User: How can a binder grip a site crowded with acidic side chains, with a few hydrophobic ones scattered over its strands and loops? This one belongs to a DUF551 domain-containing protein from Bacillota.

The target: MARIKVFNKEYLTKELGLPYDCELIEDDIIDTTRWSIVHEIVFEDNGKFYMTTYSEGATEYQNERPWEYEDEVKCTEVELKEVKVKKWIPVED

The starting nanobody: EVQLVESGGGLVKPGGSLRLSCAASGFTFSTYVMAWFRQAPGKEREFVSAIFINGAARYARSVKGRFTISRDNAKNSLYLQMNSLRAEDTAVYYCAANSRNTISRLAAYWDYWGQGTLVTVSS

Backbone model:
């Protein structure tokens, strides 16, 4: 069961400087729509790591700012772990 | 064979400028996220800057406002314009690439690395 922490939007943007005025652990573009680009990010706060998403305008005419219409942002607490996965790998000579 | 070859390093005085280049080959450059890392003597390799496929850039706080990353897909080249250089910018600078649409501060997430170019900022 995922551990969720709800952050005040202004804490994220003003205190932590997310997403542009800080050094994110990771920033992954996970979707591009006609209107927006969706990022999945990992950031650190008080020794813990959190994952959430934000959207930004896809063009210079799309001026939406991250979390512009939200007061609170749900973030999932995460940790970096090594996991094993099964994959079909081409046989090489 | 994938190759990343950095150039443009050298000795420069504090306050000066330097432009690094990274020539890429062996992969479709336009589909890779590119980055610069650096490593000072006795320190871990640290993130400097990266640029997404769409040209959006990210910077470490220590270099934001002084360094500018750019890419030229027609020339398969990545650049780092370094202005207002300081002694603490002295390091070997590395070009890195990954095929995922991800910028990570963690060096282990990057698939390909160059051999590095030395930048020395000294009086």
């Amino acid at each position: 069961m995922a551990r969720i922490k709800v952050f005040n939007k202004e804490y994220l943007t003003k205190e932590l400087g997310l997403p542009y005025d800080c050094e994110l652990i990771e920033d992954d573009i996970i979707d591009t729509t006609r209107w927006s680009i969706v990022h999945e990010i990992v950031f650190e706060d008080n020794g813990k790591f959190y994952m959430t998403t934000y959207s930004e305008g896809a063009t210079e005419y799309q001026n939406e700012r991250p979390w512009e219409y939200e007061d609170e942002v749900k973030c999932t607490e995460v940790e970096l772990k090594e996991v094993k996965v099964k994959k079909w790998i081409p046989v090489e000579d | 064979e994938v190759q990343l070859v950095e150039s443009g390093g050298g000795l420069v005085k504090p306050g000066g400028s330097l432009r690094l280049s990274c020539a890429a080959s062996g992969f479709t450059f336009s589909t890779y996220v590119m980055a610069w890392f650096r490593q000072a003597p006795g320190k871990e390799r640290e993130f400097v800057s990266a640029i997404f496929i769409n040209g959006a850039a990210r910077y470490a706080r220590s270099v934001k406002g002084r360094f500018t990353i750019s890419r030229d897909n027609a020339k398969n080249s990545l650049y780092l314009q370094m202005n207002s250089l300081r002694a603490e910018d002295t390091a070997v600078y590395y070009c890195a690439a990954n095929s995922r649409n991800t910028i990570s501060r963690l060096a282990a997430y990057w698939d390909y690395w160059g051999q590095g170019t030395l930048v020395t900022v000294s009086s």

Model: Covering carboxylates strips away their water, a cost that new contacts must repay. Every structure and binding change here is computed, not measured. Each round is compared with the parent sequence, meaning the best design so far.

User: How does F52->H in the binder's CDR2 affect the bound state?

Model: It is predicted to be greatly destabilised. F52 rests against target D27 and I29, but the histidine variant cannot be placed reliably, so its contacts are unknown. F52 stays.

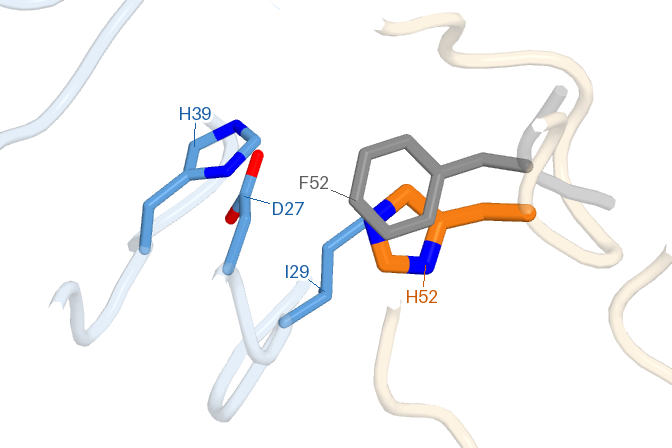
F52->H near target D27, I29 and H39, with the old side chain gray, the new orange and target residues blue. Only one of the repeated predictions is pictured each time, with dashes for its possible hydrogen bonds; only those that persist from model to model count as bonds in the text.

User: Is I103->T in CDR3 better, worse or the same?

Model: Far worse, by prediction. I103 pairs its backbone with that of target D27, while the variant has no dependable bound arrangement. That bond needs no particular side chain, so it leaves the loss unexplained. I103 stays.

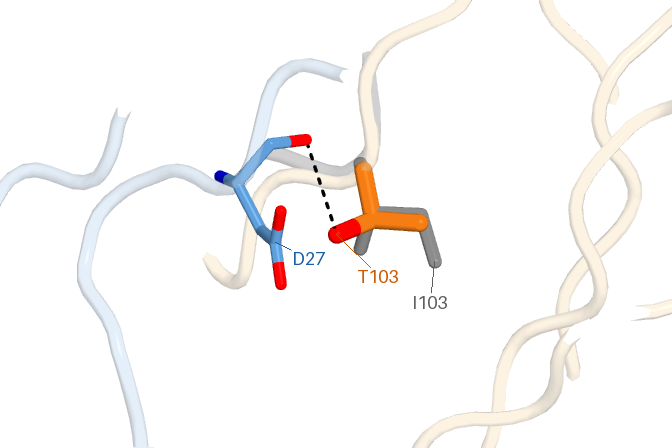
I103->T beside target D27.

User: Should N101->Y in CDR3 bind worse than the parent sequence?

Model: Yes, the prediction is far worse. N101 lies against target I29, and their backbones hydrogen-bond. Tyrosine may be too bulky, though the variant's placement is too uncertain to tell. N101 stays.

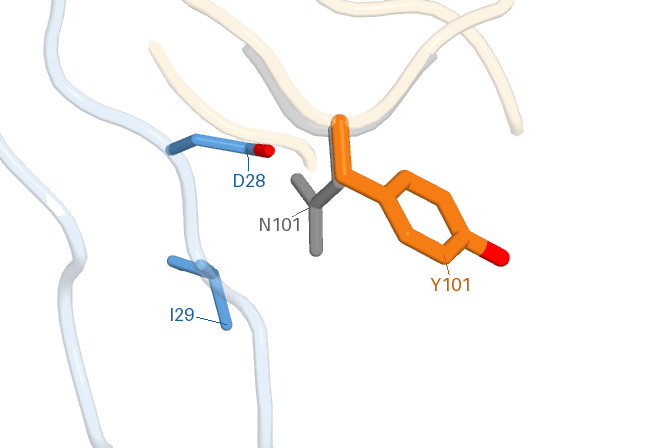
N101->Y beside target D28 and I29.

User: What would you expect from Y109->R in CDR3?

Model: Expect much stronger binding. Y109 touches and hydrogen-bonds to target E26. Arginine keeps the contact and forms a salt bridge, plausibly a better match for this acidic strand. R109 joins the parent sequence.

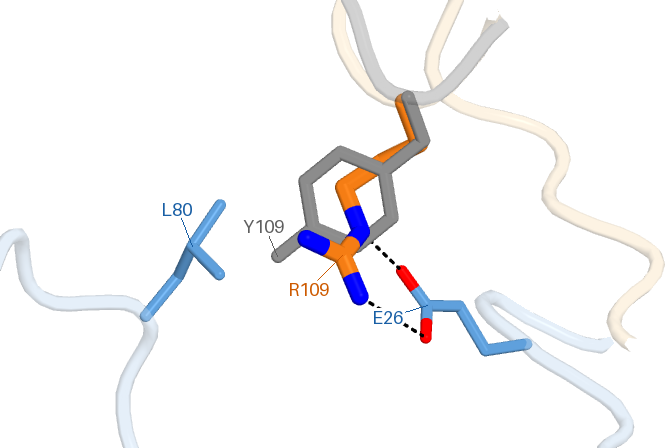
Y109->R with target E26 and L80.

User: With R109 in place, does F52->H improve binding?

Model: No, predicted binding declines. H52 still meets target I29 but loses D27, suggesting the smaller, more polar ring covers the strand less well. New hydrogen bonds from binder R58 and N101 to the backbones of target P19 and I29 do not compensate. F52 stays.

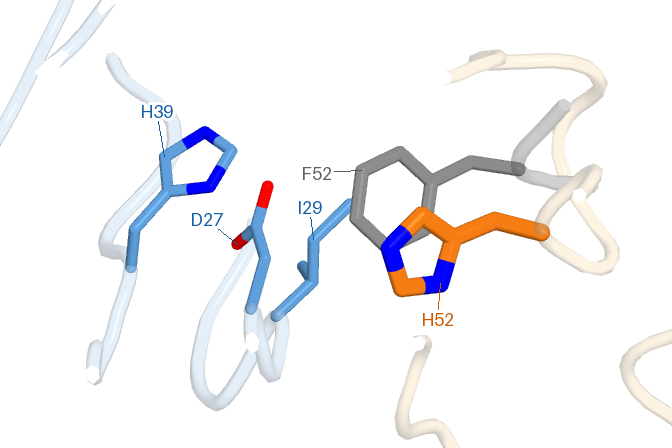
F52->H with target D27, I29 and H39.

User: What does R109->L do to the bound state?

Model: The modelled complex is destabilised. Leucine only grazes target E26 and cannot form arginine's salt bridge. A nonpolar group probably suits this carboxylate poorly, and R109 stays.

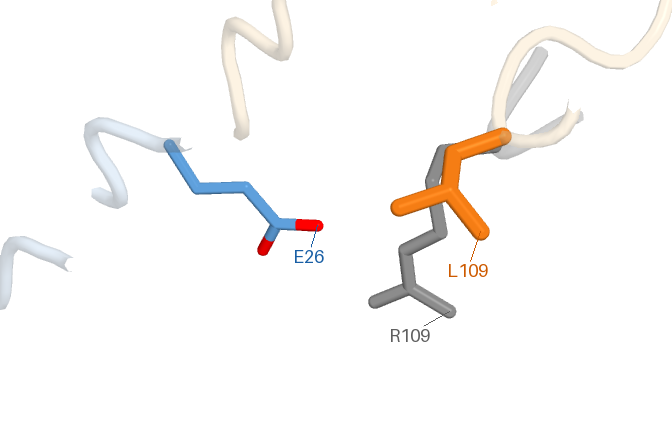
R109->L beside target E26.

User: How does T102->E in CDR3 compare with the parent sequence?

Model: It is predicted to be far worse. T102 hydrogen-bonds to target D28. Glutamate still touches D28 but loses that bond and brings negative charge near target E26 and D28. Repulsion likely outweighs a new bond from binder R61 to target L16's backbone. T102 stays.

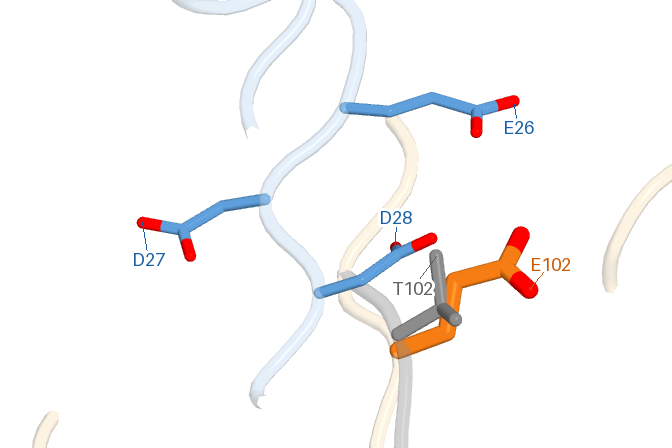
T102->E with target E26, D27 and D28.

User: Should I103->N weaken binding?

Model: Yes, weaker binding is predicted. The backbone bond to target D27 survives, so the contacts offer no explanation. Since threonine also fares poorly, hydrophobic character may matter here. I103 stays.

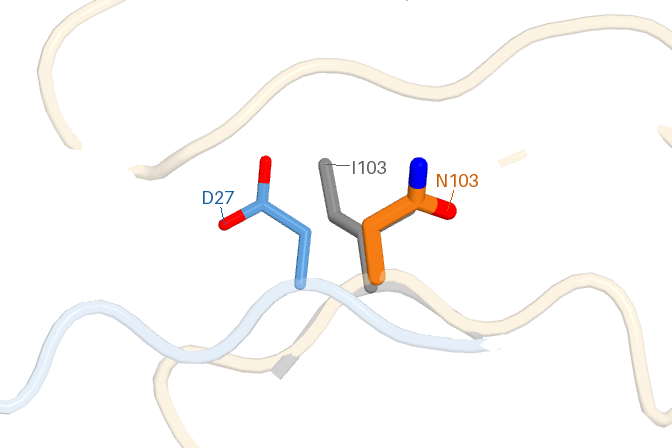
I103->N beside target D27.

User: What should I expect from R105->N in CDR3?

Model: Expect stronger binding. Arginine's salt bridge and hydrogen bond to target E23 disappear. Asparagine instead touches target L24 and hydrogen-bonds to its backbone, keeping the backbone pairing with I25. Binder F47 also gains contact with L24, although binder L106 loses I25. The shorter side chain may let the surfaces settle together better. N105 is carried forward.

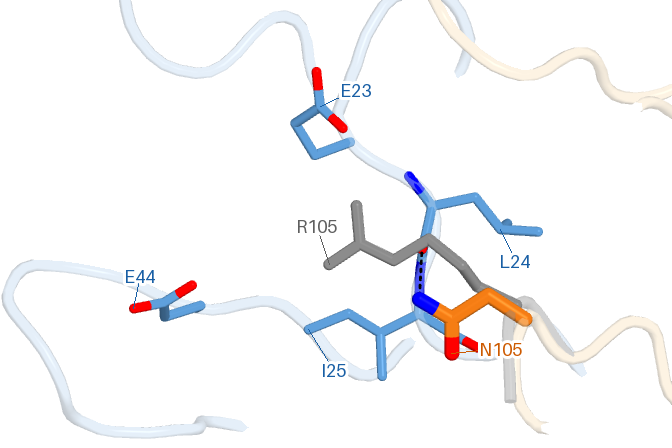
R105->N with target E23, L24 and I25.

User: Does F52->I improve on this parent sequence?

Model: No, computed binding falls sharply. F52 now covers target D27, I29 and H39, whereas isoleucine merely brushes I29. Binder F47 and I103 also lose target L24. A branched side chain apparently cannot replace the broad ring, so F52 stays.

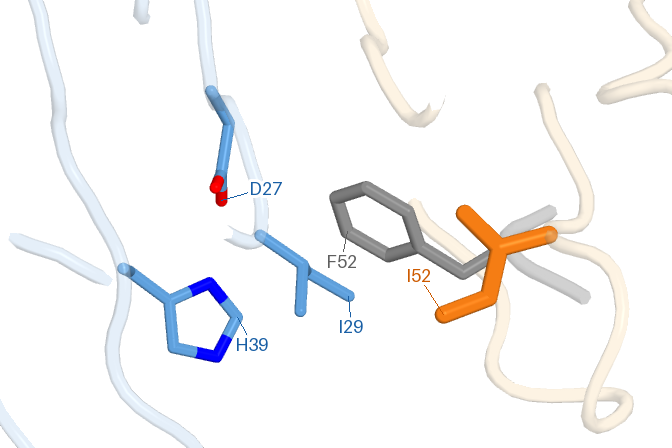
F52->I with target D27, I29 and H39.

User: How would you characterise the impact of R58->K in CDR2?

Model: The bound state is predicted to be less stable. Lysine keeps the salt bridge to target D27 but loses the contact with Y20 and the hydrogen bond to Y54. Arginine's flat, multi-donor tip seems to supply more than charge. R58 stays.

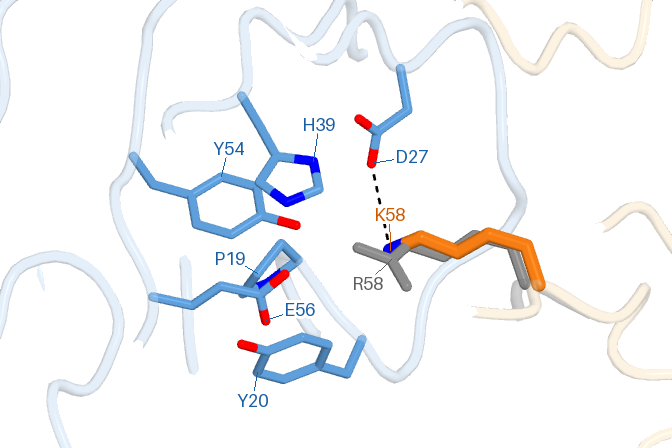
R58->K with target Y20, D27 and Y54.

User: Is N105->S better, worse or the same?

Model: About the same, by prediction. Serine keeps the hydrogen bond to target L24's backbone and adds one to I25's, while binder I103 and L106 lose touch with target L24 and L80. These shifts may cancel. N105 stays.

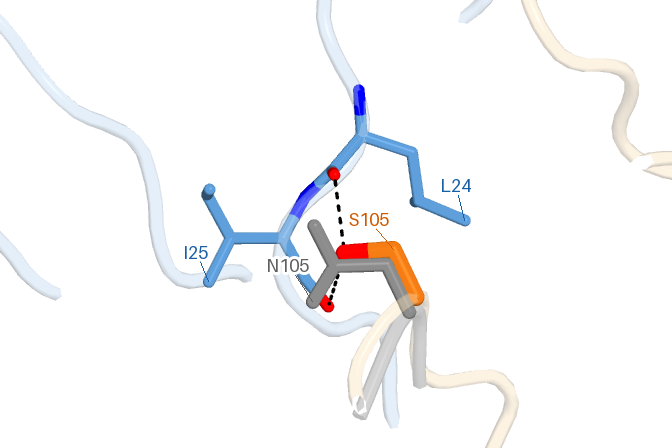
N105->S beside target L24 and I25.

User: Should N105->F bind worse than the parent sequence?

Model: Yes, it is expected to. Phenylalanine touches target L24 and I25 and retains the backbone pairing, but cannot donate asparagine's hydrogen bond to L24. Binder F47 also loses L24, perhaps because the bulk shifts the fit. N105 stays.

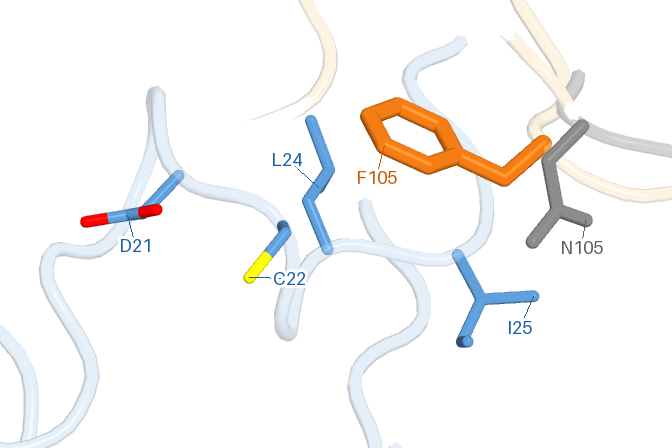
N105->F with target C22, L24 and I25.

User: What would you expect from R58->H + T102->F + N105->A?

Model: Expect much weaker binding. The original side chains make polar contacts with target D27, D28 and L24's backbone, respectively. No trustworthy complex emerges for the variant, and no single substitution can be blamed. None is kept.

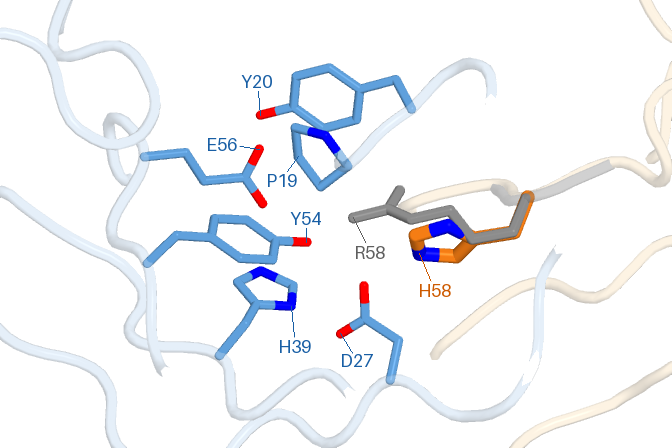
R58->H, with the variant laid onto the earlier design's pose, near target Y20, D27 and Y54.

User: Does Y59->K + N101->Q + T102->S improve binding?

Model: Yes, predicted binding improves. In CDR2, K59 hardly reaches target C22, much like tyrosine. Q101 preserves the contacts with target I29, and S102 keeps the hydrogen bond to D28 while shedding threonine's packing against E26 and D28. Binder R58 gains target L24, but binder K64 and S104 lose hydrogen bonds. The contacts give no clear cause, and no substitution is isolated. All three are carried forward.

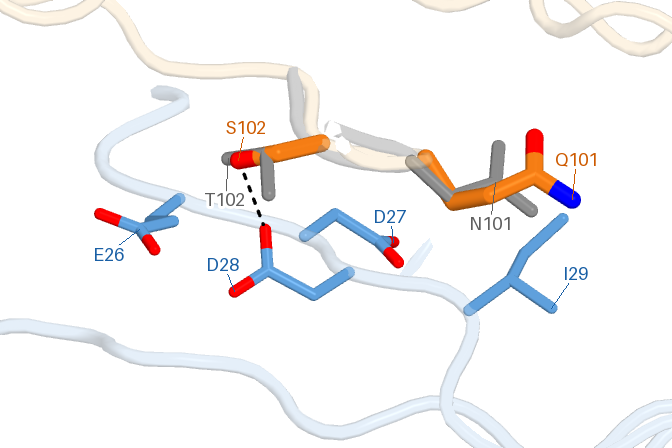
N101->Q + T102->S with target E26, D27, D28 and I29.

User: How does R109->Q affect the bound state?

Model: Its predicted stability is about unchanged. Glutamine loses the salt bridge to target E26 and makes no lasting target contact. The bridge thus seems dispensable in this parent sequence, and leucine's earlier penalty may partly reflect its nonpolar character. R109 stays.

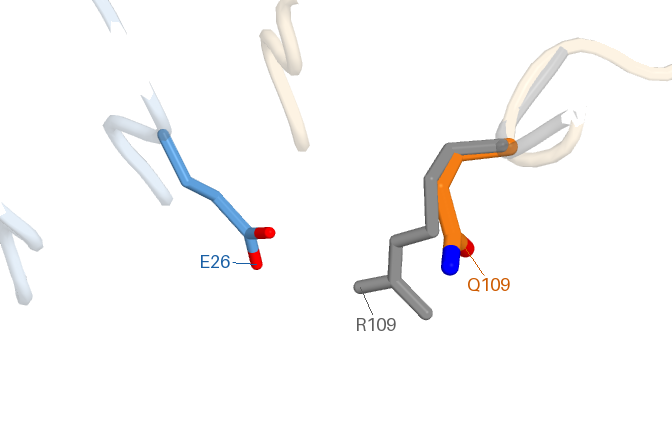
R109->Q beside target E26.

User: Which design is best overall?

Model: The one carrying Y59->K + N101->Q + T102->S + R105->N + Y109->R. It is predicted to bind far better than the start, with a confidently modelled interface.

Its sequence: EVQLVESGGGLVKPGGSLRLSCAASGFTFSTYVMAWFRQAPGKEREFVSAIFINGAARKARSVKGRFTISRDNAKNSLYLQMNSLRAEDTAVYYCAANSRQSISNLAARWDYWGQGTLVTVSS

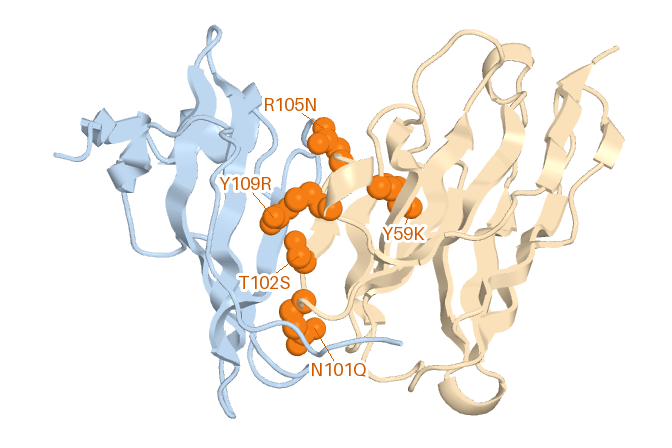
The whole final complex, target pale blue and binder pale orange, with side chains that differ from the start as orange spheres.

User: What does this target want from a binder?

Model: The predictions favor a CDR3 running along the target's acidic strand, with binder positions 101, 103 and 105 pairing backbones with target I29, D27 and I25. On the binder, they favor asparagine or glutamine at 101, a small hydroxyl side chain at 102 for target D28, isoleucine at 103, and asparagine or serine at 105 for target L24's backbone. Position 109, facing target E26, suits arginine, with glutamine comparable in the best design. In CDR2, they favor F52 over target D27, I29 and H39, and R58 linking target Y20, D27 and Y54.

They disfavor glutamate at binder position 102, tyrosine at 101, small polar residues at 103, bulk at 105, leucine or tyrosine at 109, histidine or isoleucine at 52, and lysine at 58. Even on this acidic surface, positive charge appears to help only where the side chain also fits.